User: The target is flagellar assembly factor FliW: MELQTSRFGTITVEEDMIYSFSNGIPGFEGENSFILISPEEDKPLSYLQSVNNGDLAFIITDPFVFYPEYDFELPESAIADLEIESVDQVIIQSIISINGDMEAATMNLIAPIVINTNNRVGKQVVLGNVSYTTKHPLFALADK

The starting nanobody, numbered sequentially along its chain, is: EVKLVESGGGLVQPGGSLRLSCAASGGSSSAISEGWYRQTPGKQRDLVADIYPRGYTKYGDSVKGRFTISRDNTKNTVYLQMNSLKPEDTAVYYCARHDLVDDDGEYEVEDYWGQGTQVTVSS

In silico complex, binder last:
Amino acid sequence: MELQTSRFGTITVEEDMIYSFSNGIPGFEGENSFILISPEEDKPLSYLQSVNNGDLAFIITDPFVFYPEYDFELPESAIADLEIESVDQVIIQSIISINGDMEAATMNLIAPIVINTNNRVGKQVVLGNVSYTTKHPLFALADK
Amino acid sequence: EVKLVESGGGLVQPGGSLRLSCAASGGSSSAISEGWYRQTPGKQRDLVADIYPRGYTKYGDSVKGRFTISRDNTKNTVYLQMNSLKPEDTAVYYCARHDLVDDDGEYEVEDYWGQGTQVTVSS
Repeated sequence: MELQTSRFGTITVEEDMIYSFSNGIPGFEGENSFILISPEEDKPLSYLQSVNNGDLAFIITDPFVFYPEYDFELPESAIADLEIESVDQVIIQSIISINGDMEAATMNLIAPIVINTNNRVGKQVVLGNVSYTTKHPLFALADK
Repeated sequence: EVKLVESGGGLVQPGGSLRLSCAASGGSSSAISEGWYRQTPGKQRDLVADIYPRGYTKYGDSVKGRFTISRDNTKNTVYLQMNSLKPEDTAVYYCARHDLVDDDGEYEVEDYWGQGTQVTVSS
């Protein structure tokens, strides 16, 4: 099918590209189908583009390249919901937030996007029993 | 507007070493990655090395263990130390910087590329 997007123009979407988010994403519970767009190879950011709303895309990134010690255990409910059988099935991404100041951009480490690539199911998972927040800086500030 | 200037390329014998430099001028602290790519005629650019704002580094498989990327924030310069060079390393080397920018309320990644520096490994 063809998808009209505000960010990428018209893109061709095959059924095997679609990831199912049965509960949507918090604040966007009606958006249940997404594709992962990496505009070019080896780009540091990717996009989680809604299939049903061409104006909606989340900016996402690999949190481990910014915070190498990022570590957590998935709740049992998330493992069950995503039907995860091994770590090889799992992609972890963090949503990036910007409030008009690019140098103060943050990433959400307490609620990662978790995707099982084997069955193409995804969920934004709120982590318990961790000290992470929704606003971890992307950039190192050296104000000293 | 970010401007990137590469230096340090040249002709070297197999087994030799080169150090590439990429000096950046302009722009802000919003670079989400900086790195080196290389290209031979008729092929796509390949990742050689990336460095991220908090020091994480990535390398292409063919250069891992031989090349080292580093950054001097006081000089706004990225370096690529290339050791144990092989004829297959012959290419034009480009530095690249990927900045987070605001395009009329749409946040996106802007790519900046240098003009390229030739590295030739030959006896």

Reply: All structures here are modeled, so every effect on binding is a prediction rather than a measurement.

User: What does R54I do in the binder's CDR2?

Reply: Predicted affinity decreases sharply. Binder Arg54 rests against FliW's Phe66 and Tyr67, whereas the isoleucine candidate cannot be placed reliably, so its contacts are unknown. A short, branched side chain may lack the reach needed here. The starting design stays.

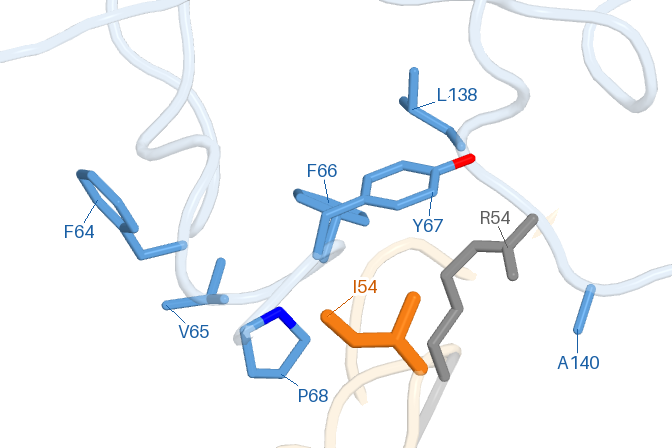
R54I overlaid on the earlier design's pose, with the old side chain gray, the new one orange and target residues, including Phe66 and Tyr67, blue. Throughout, dashed lines are the polar contacts of just the one model drawn; the discussion ignores those that don't recur across predictions.

User: What about Y107P in CDR3?

Reply: This mutation is predicted to strengthen binding and gives the best design so far. Proline gives up tyrosine's hydrogen bond to the backbone of target Gly100, but keeps the backbone hydrogen bond to Arg7 and the contacts with Ile98 and Met102, and adds Ile59. Its compact ring probably suits this hydrophobic patch and may steady the loop.

Elsewhere, binder Ser30 meets target Phe139 and binder Ile32 meets target Phe66, while binder Arg54 trades its Phe66 packing for a hydrogen bond to the backbone of target Pro137.

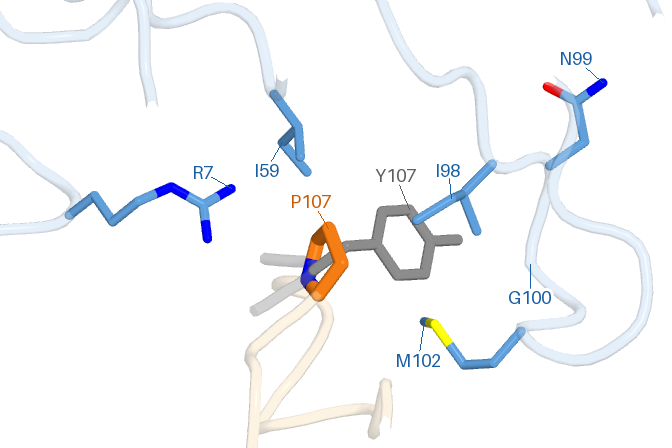
Y107P beside target Arg7, Ile59, Ile98, Gly100 and Met102.

User: And P107F at the same position?

Reply: Predicted affinity decreases, so proline stays. Phenylalanine keeps the same target partners, but binder Ile32 leaves target Phe66, and binder Arg54 loses target Ala140 and a hydrogen bond it was making to the Leu138 backbone. The larger ring may shift how the rest of the nanobody sits.

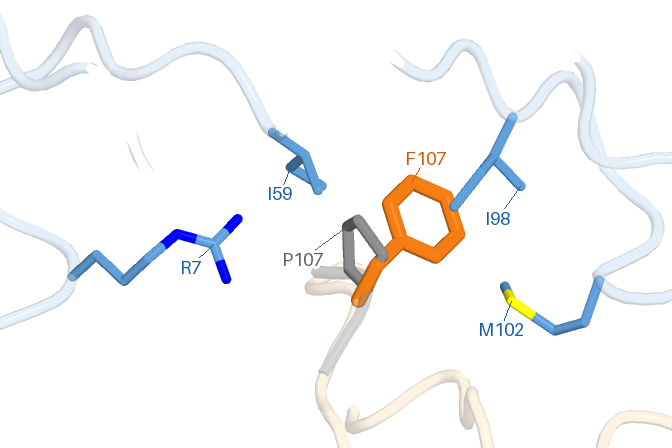
P107F with target Arg7, Ile59, Ile98 and Met102.

User: How does P107D fare?

Reply: It is predicted to weaken binding greatly. Aspartate retains the backbone hydrogen bond to target Arg7 and contact with Ile98, but loses Ile59 and Met102. Placing a carboxylate among these nonpolar side chains is probably costly, because it sheds water without good replacement partners.

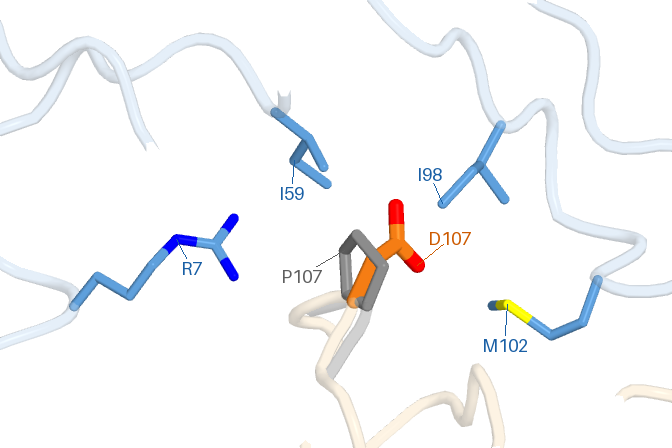
P107D near target Arg7, Ile59, Ile98 and Met102.

User: What happens with D111Y, further along CDR3?

Reply: Predicted affinity decreases relative to the best design so far. Binder Asp111 forms a salt bridge with target Lys43, despite lying near the like-charged Glu40. Tyrosine instead leans on target Pro39 and Glu40. Binder Tyr37 and Asp50 pick up Lys43, but binder Ile32 and Tyr52 both lose target Phe66, and Ile32 also loses Pro44. The rearrangement apparently costs more than it returns.

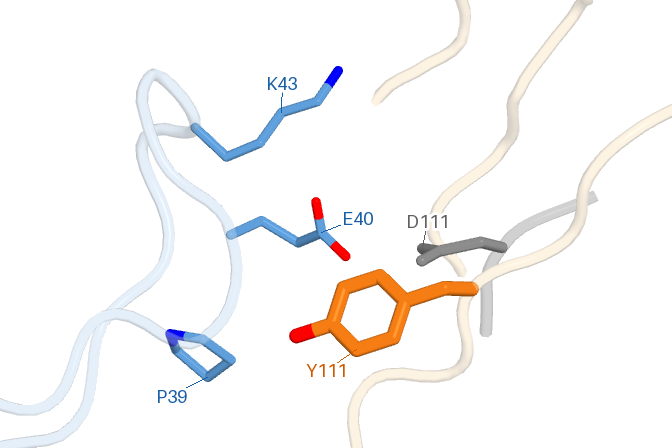
D111Y alongside target Pro39, Glu40 and Lys43.

User: What is the effect of S29D in CDR1?

Reply: Predicted affinity is about the same, and the mutation is not carried forward. Serine hydrogen-bonds to target Glu103. Aspartate bonds to it through the backbone and also touches target Leu141, but brings a negative charge close to Glu103. The gain and the repulsion may cancel.

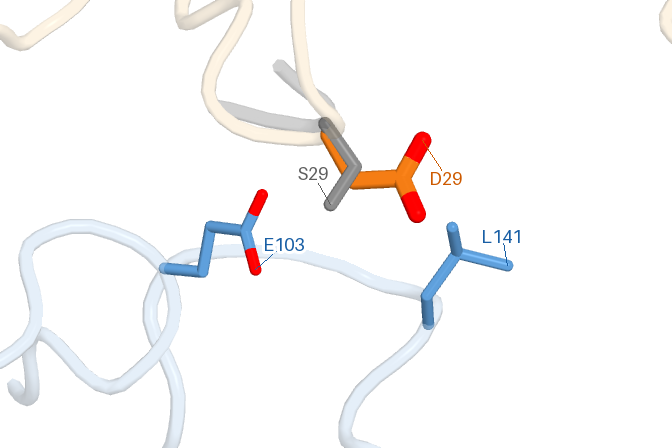
S29D with target Glu103 and Leu141.

User: And E108D in CDR3?

Reply: This candidate is predicted to bind more weakly. Both acids form a salt bridge with target Arg7, and aspartate even adds a hydrogen bond to Tyr47. However, binder Arg54 loses its hold on target Leu138 and Ala140. The shorter side chain may have to pull the binder out of position to reach Arg7.

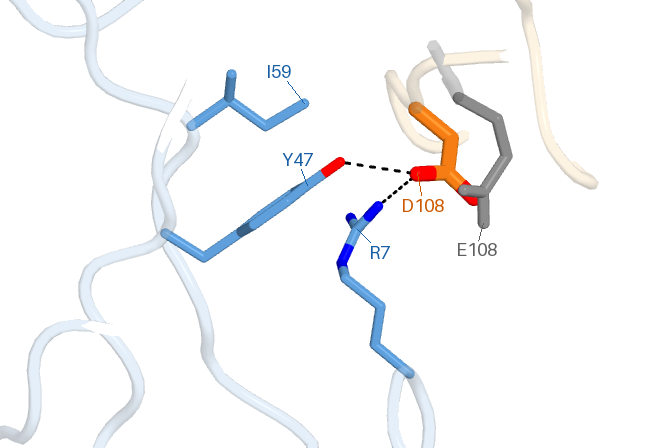
E108D beside target Arg7, Tyr47 and Ile59.

User: What does P107R give?

Reply: A large decrease in predicted affinity. There is no dependable model of this complex, so arginine's contacts cannot be compared with proline's. As with aspartate, a plausible reading is that charge is poorly tolerated against target Ile59, Ile98 and Met102.

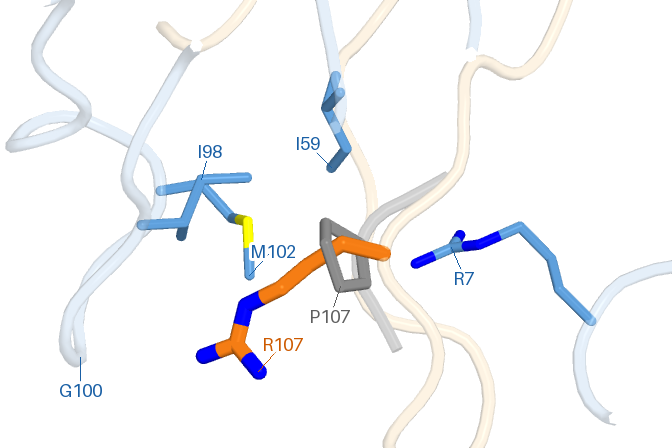
P107R with target Arg7, Ile59, Ile98 and Met102.

User: How about Y56L in CDR2?

Reply: The mutation is predicted to weaken binding. Leucine touches target Val65 and Pro68, just as tyrosine does. Nearby, though, binder Ile32 and Tyr52 come away from target Phe66, while binder Arg54 gains that contact and loses its bond to target Leu138. The flat aromatic ring may help seat this side of the interface.

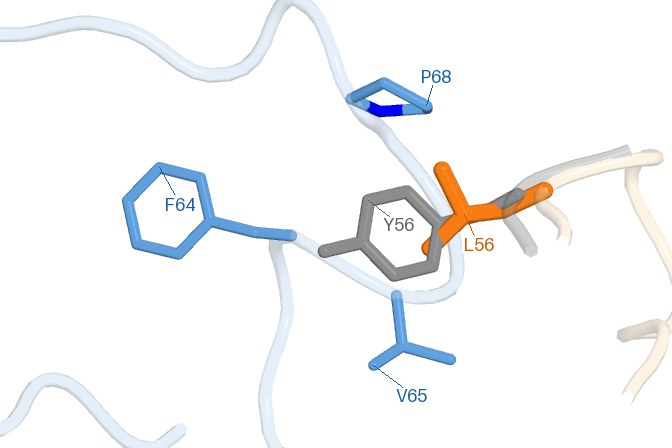
Y56L near target Phe64, Val65 and Pro68.

User: What does S30G do in CDR1?

Reply: It decreases predicted affinity. Serine lies against target Phe139, which glycine only grazes. Removing the side chain takes away a small packing surface and probably makes the loop more flexible.

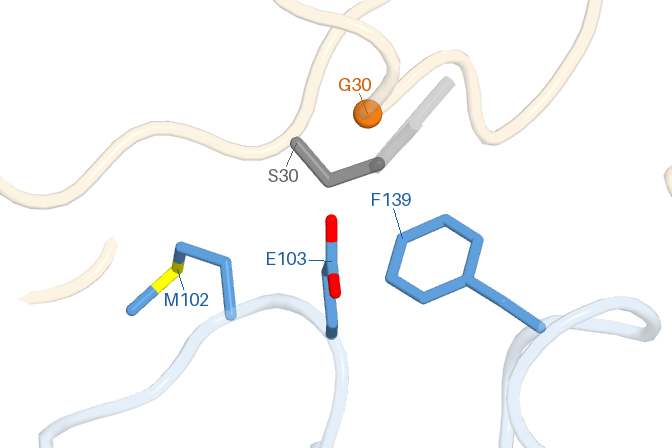
S30G with target Met102, Glu103 and Phe139.

User: And V101L in CDR3?

Reply: Predicted affinity decreases steeply. Both residues merely brush target Met102, so the local contacts do not explain the size of the effect. Further away, binder Ile32 and Tyr52 lose target Phe66 and binder Arg54 loses its bond to target Leu138, but these losses also accompany milder outcomes.

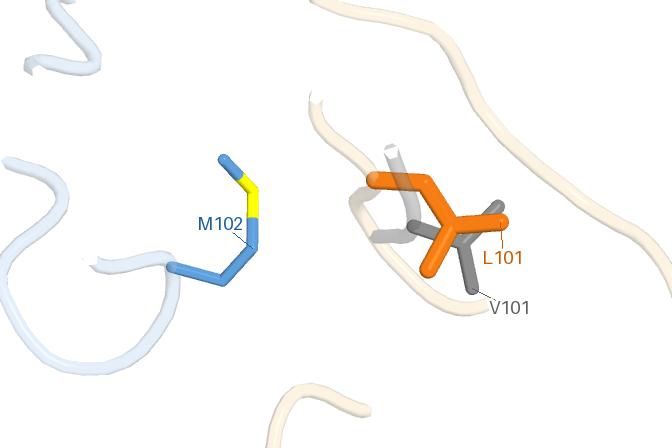
V101L next to target Met102.

User: How does P107W compare with the best design so far?

Reply: Binding is predicted to weaken. Tryptophan preserves proline's contacts with target Arg7, Ile59, Ile98 and Met102, yet the same distant links to Phe66 and Leu138 disappear. Like phenylalanine, it seems to offer suitable chemistry in too bulky a shape, which costs less than a charge does here.

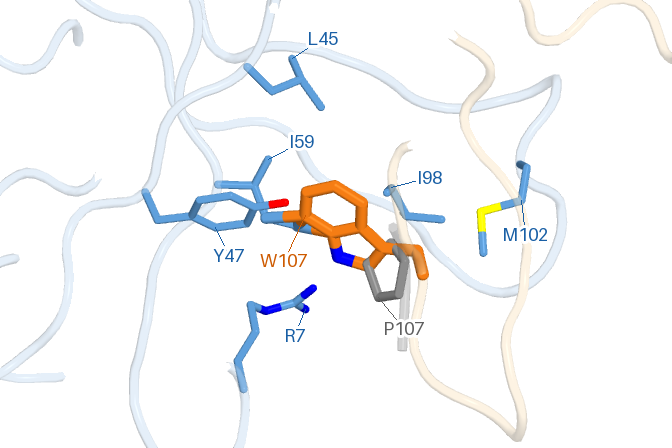
P107W among target Arg7, Leu45, Tyr47, Ile59, Ile98 and Met102.

User: What about V109D in CDR3?

Reply: Predicted affinity increases, making Y107P/V109D the best design so far. Valine contacts only target Leu45. Aspartate keeps that contact and also meets Lys43, forming a salt bridge. The neighboring positive charge probably explains why an acid is favorable at this position.

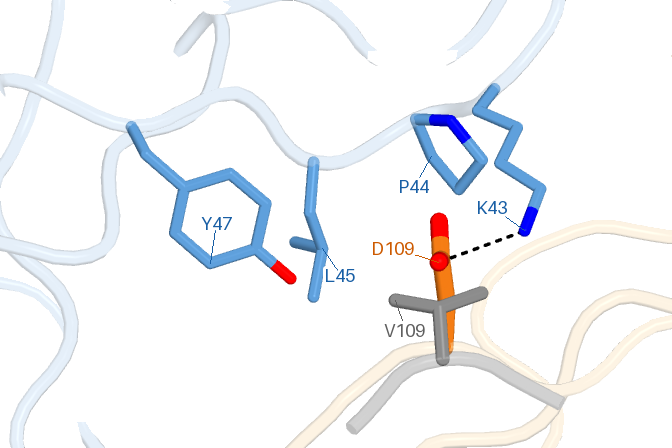
V109D beside target Lys43, Pro44, Leu45 and Tyr47.

User: What happens with A31G in CDR1?

Reply: It is predicted to weaken binding, so alanine stays. Neither residue makes much contact with target Phe139. Binder Ser30, however, loses Phe139, and binder Arg54 loses hydrogen bonds to the backbone of target Phe66 and Leu138. New contacts from binder Ser28, Ser33 and Pro53 apparently do not compensate. Glycine may loosen the loop that positions its neighbors.

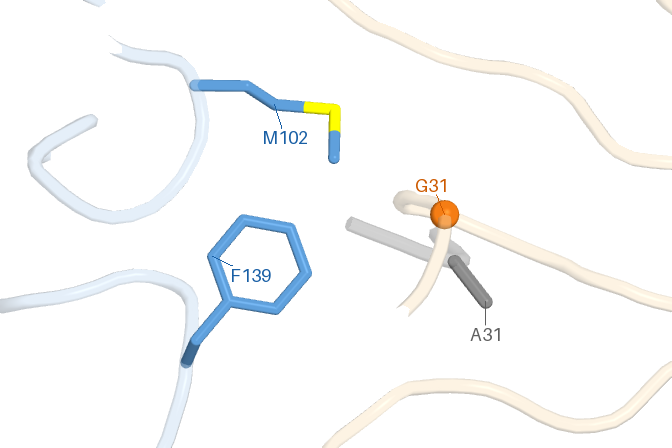
A31G with target Met102 and Phe139.

User: And D109Y?

Reply: Predicted affinity increases, and Y107P/V109Y becomes the best design so far. Tyrosine gives up the salt bridge but lies along target Lys43, Pro44 and Leu45, and hydrogen-bonds to the Leu45 backbone. Broader coverage of this loop seems to be worth more than the charge pair.

The surroundings also adjust. Binder Tyr52, His98 and Leu100 gain contacts with that same loop, while binder Ser29, Ile32 and Tyr56 lose links to target Glu103, Leu45 and Pro68, respectively.

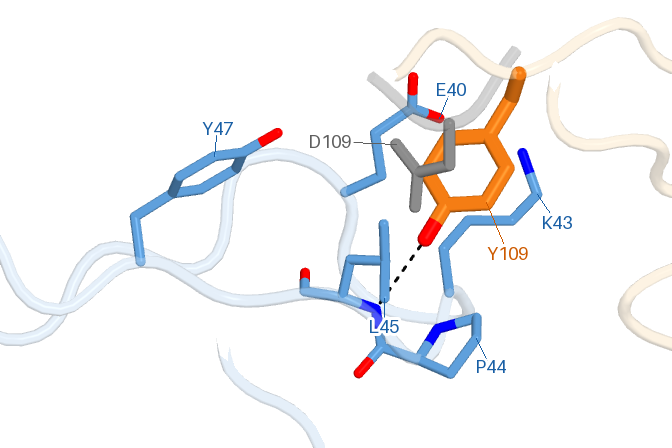
D109Y alongside target Lys43, Pro44, Leu45 and Tyr47.

User: What does D102E do in CDR3?

Reply: It leaves predicted affinity essentially unchanged and is not kept. Binder Asp102 rests on target Met102, whereas glutamate only skims that residue and its neighbors, and binder Ile32 loses target Pro44. The exact reach of this acid appears to matter little.

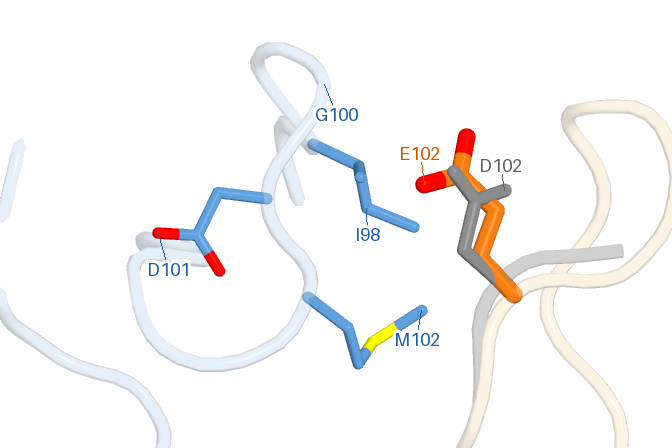
D102E near target Ile98, Gly100, Asp101 and Met102.

User: Which design is best overall, and what does FliW want from a binder?

Reply: The best is Y107P/V109Y, with a confidently modeled interface and much higher predicted affinity than the start: EVKLVESGGGLVQPGGSLRLSCAASGGSSSAISEGWYRQTPGKQRDLVADIYPRGYTKYGDSVKGRFTISRDNTKNTVYLQMNSLKPEDTAVYYCARHDLVDDDGEPEYEDYWGQGTQVTVSS

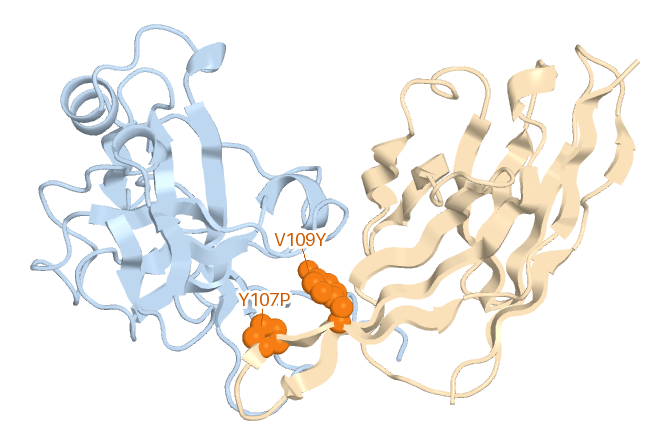
The final complex, with FliW pale blue, the binder pale orange and the Y107P/V109Y side chains as orange spheres.

The predictions favor a compact, nonpolar proline at binder position 107, facing target Leu45, Ile59 and Ile98. At 109 they favor a side chain that engages more of the target's Lys43 to Leu45 loop, with tyrosine ahead of aspartate and aspartate ahead of valine.

They also favor keeping binder Arg54, which in the final model hydrogen-bonds to target Tyr67 and to the backbone of Phe66, Pro137, Leu138 and Phe139. Binder Ile32 and Tyr52 sit on target Phe66, though neither is tested directly. Around them, the preferred binder residues are aromatic Tyr56 against target Val65, acidic Asp111 paired with target Lys43, and the longer acid, glutamate, at 108.

The predictions disfavor charged or bulky residues at binder position 107, glycine at 30 or 31, and leucine at 101. Even a mutation that preserves its own contacts can lower predicted affinity, often alongside losses at target Phe66 and Leu138, so each candidate needs judging across the whole interface.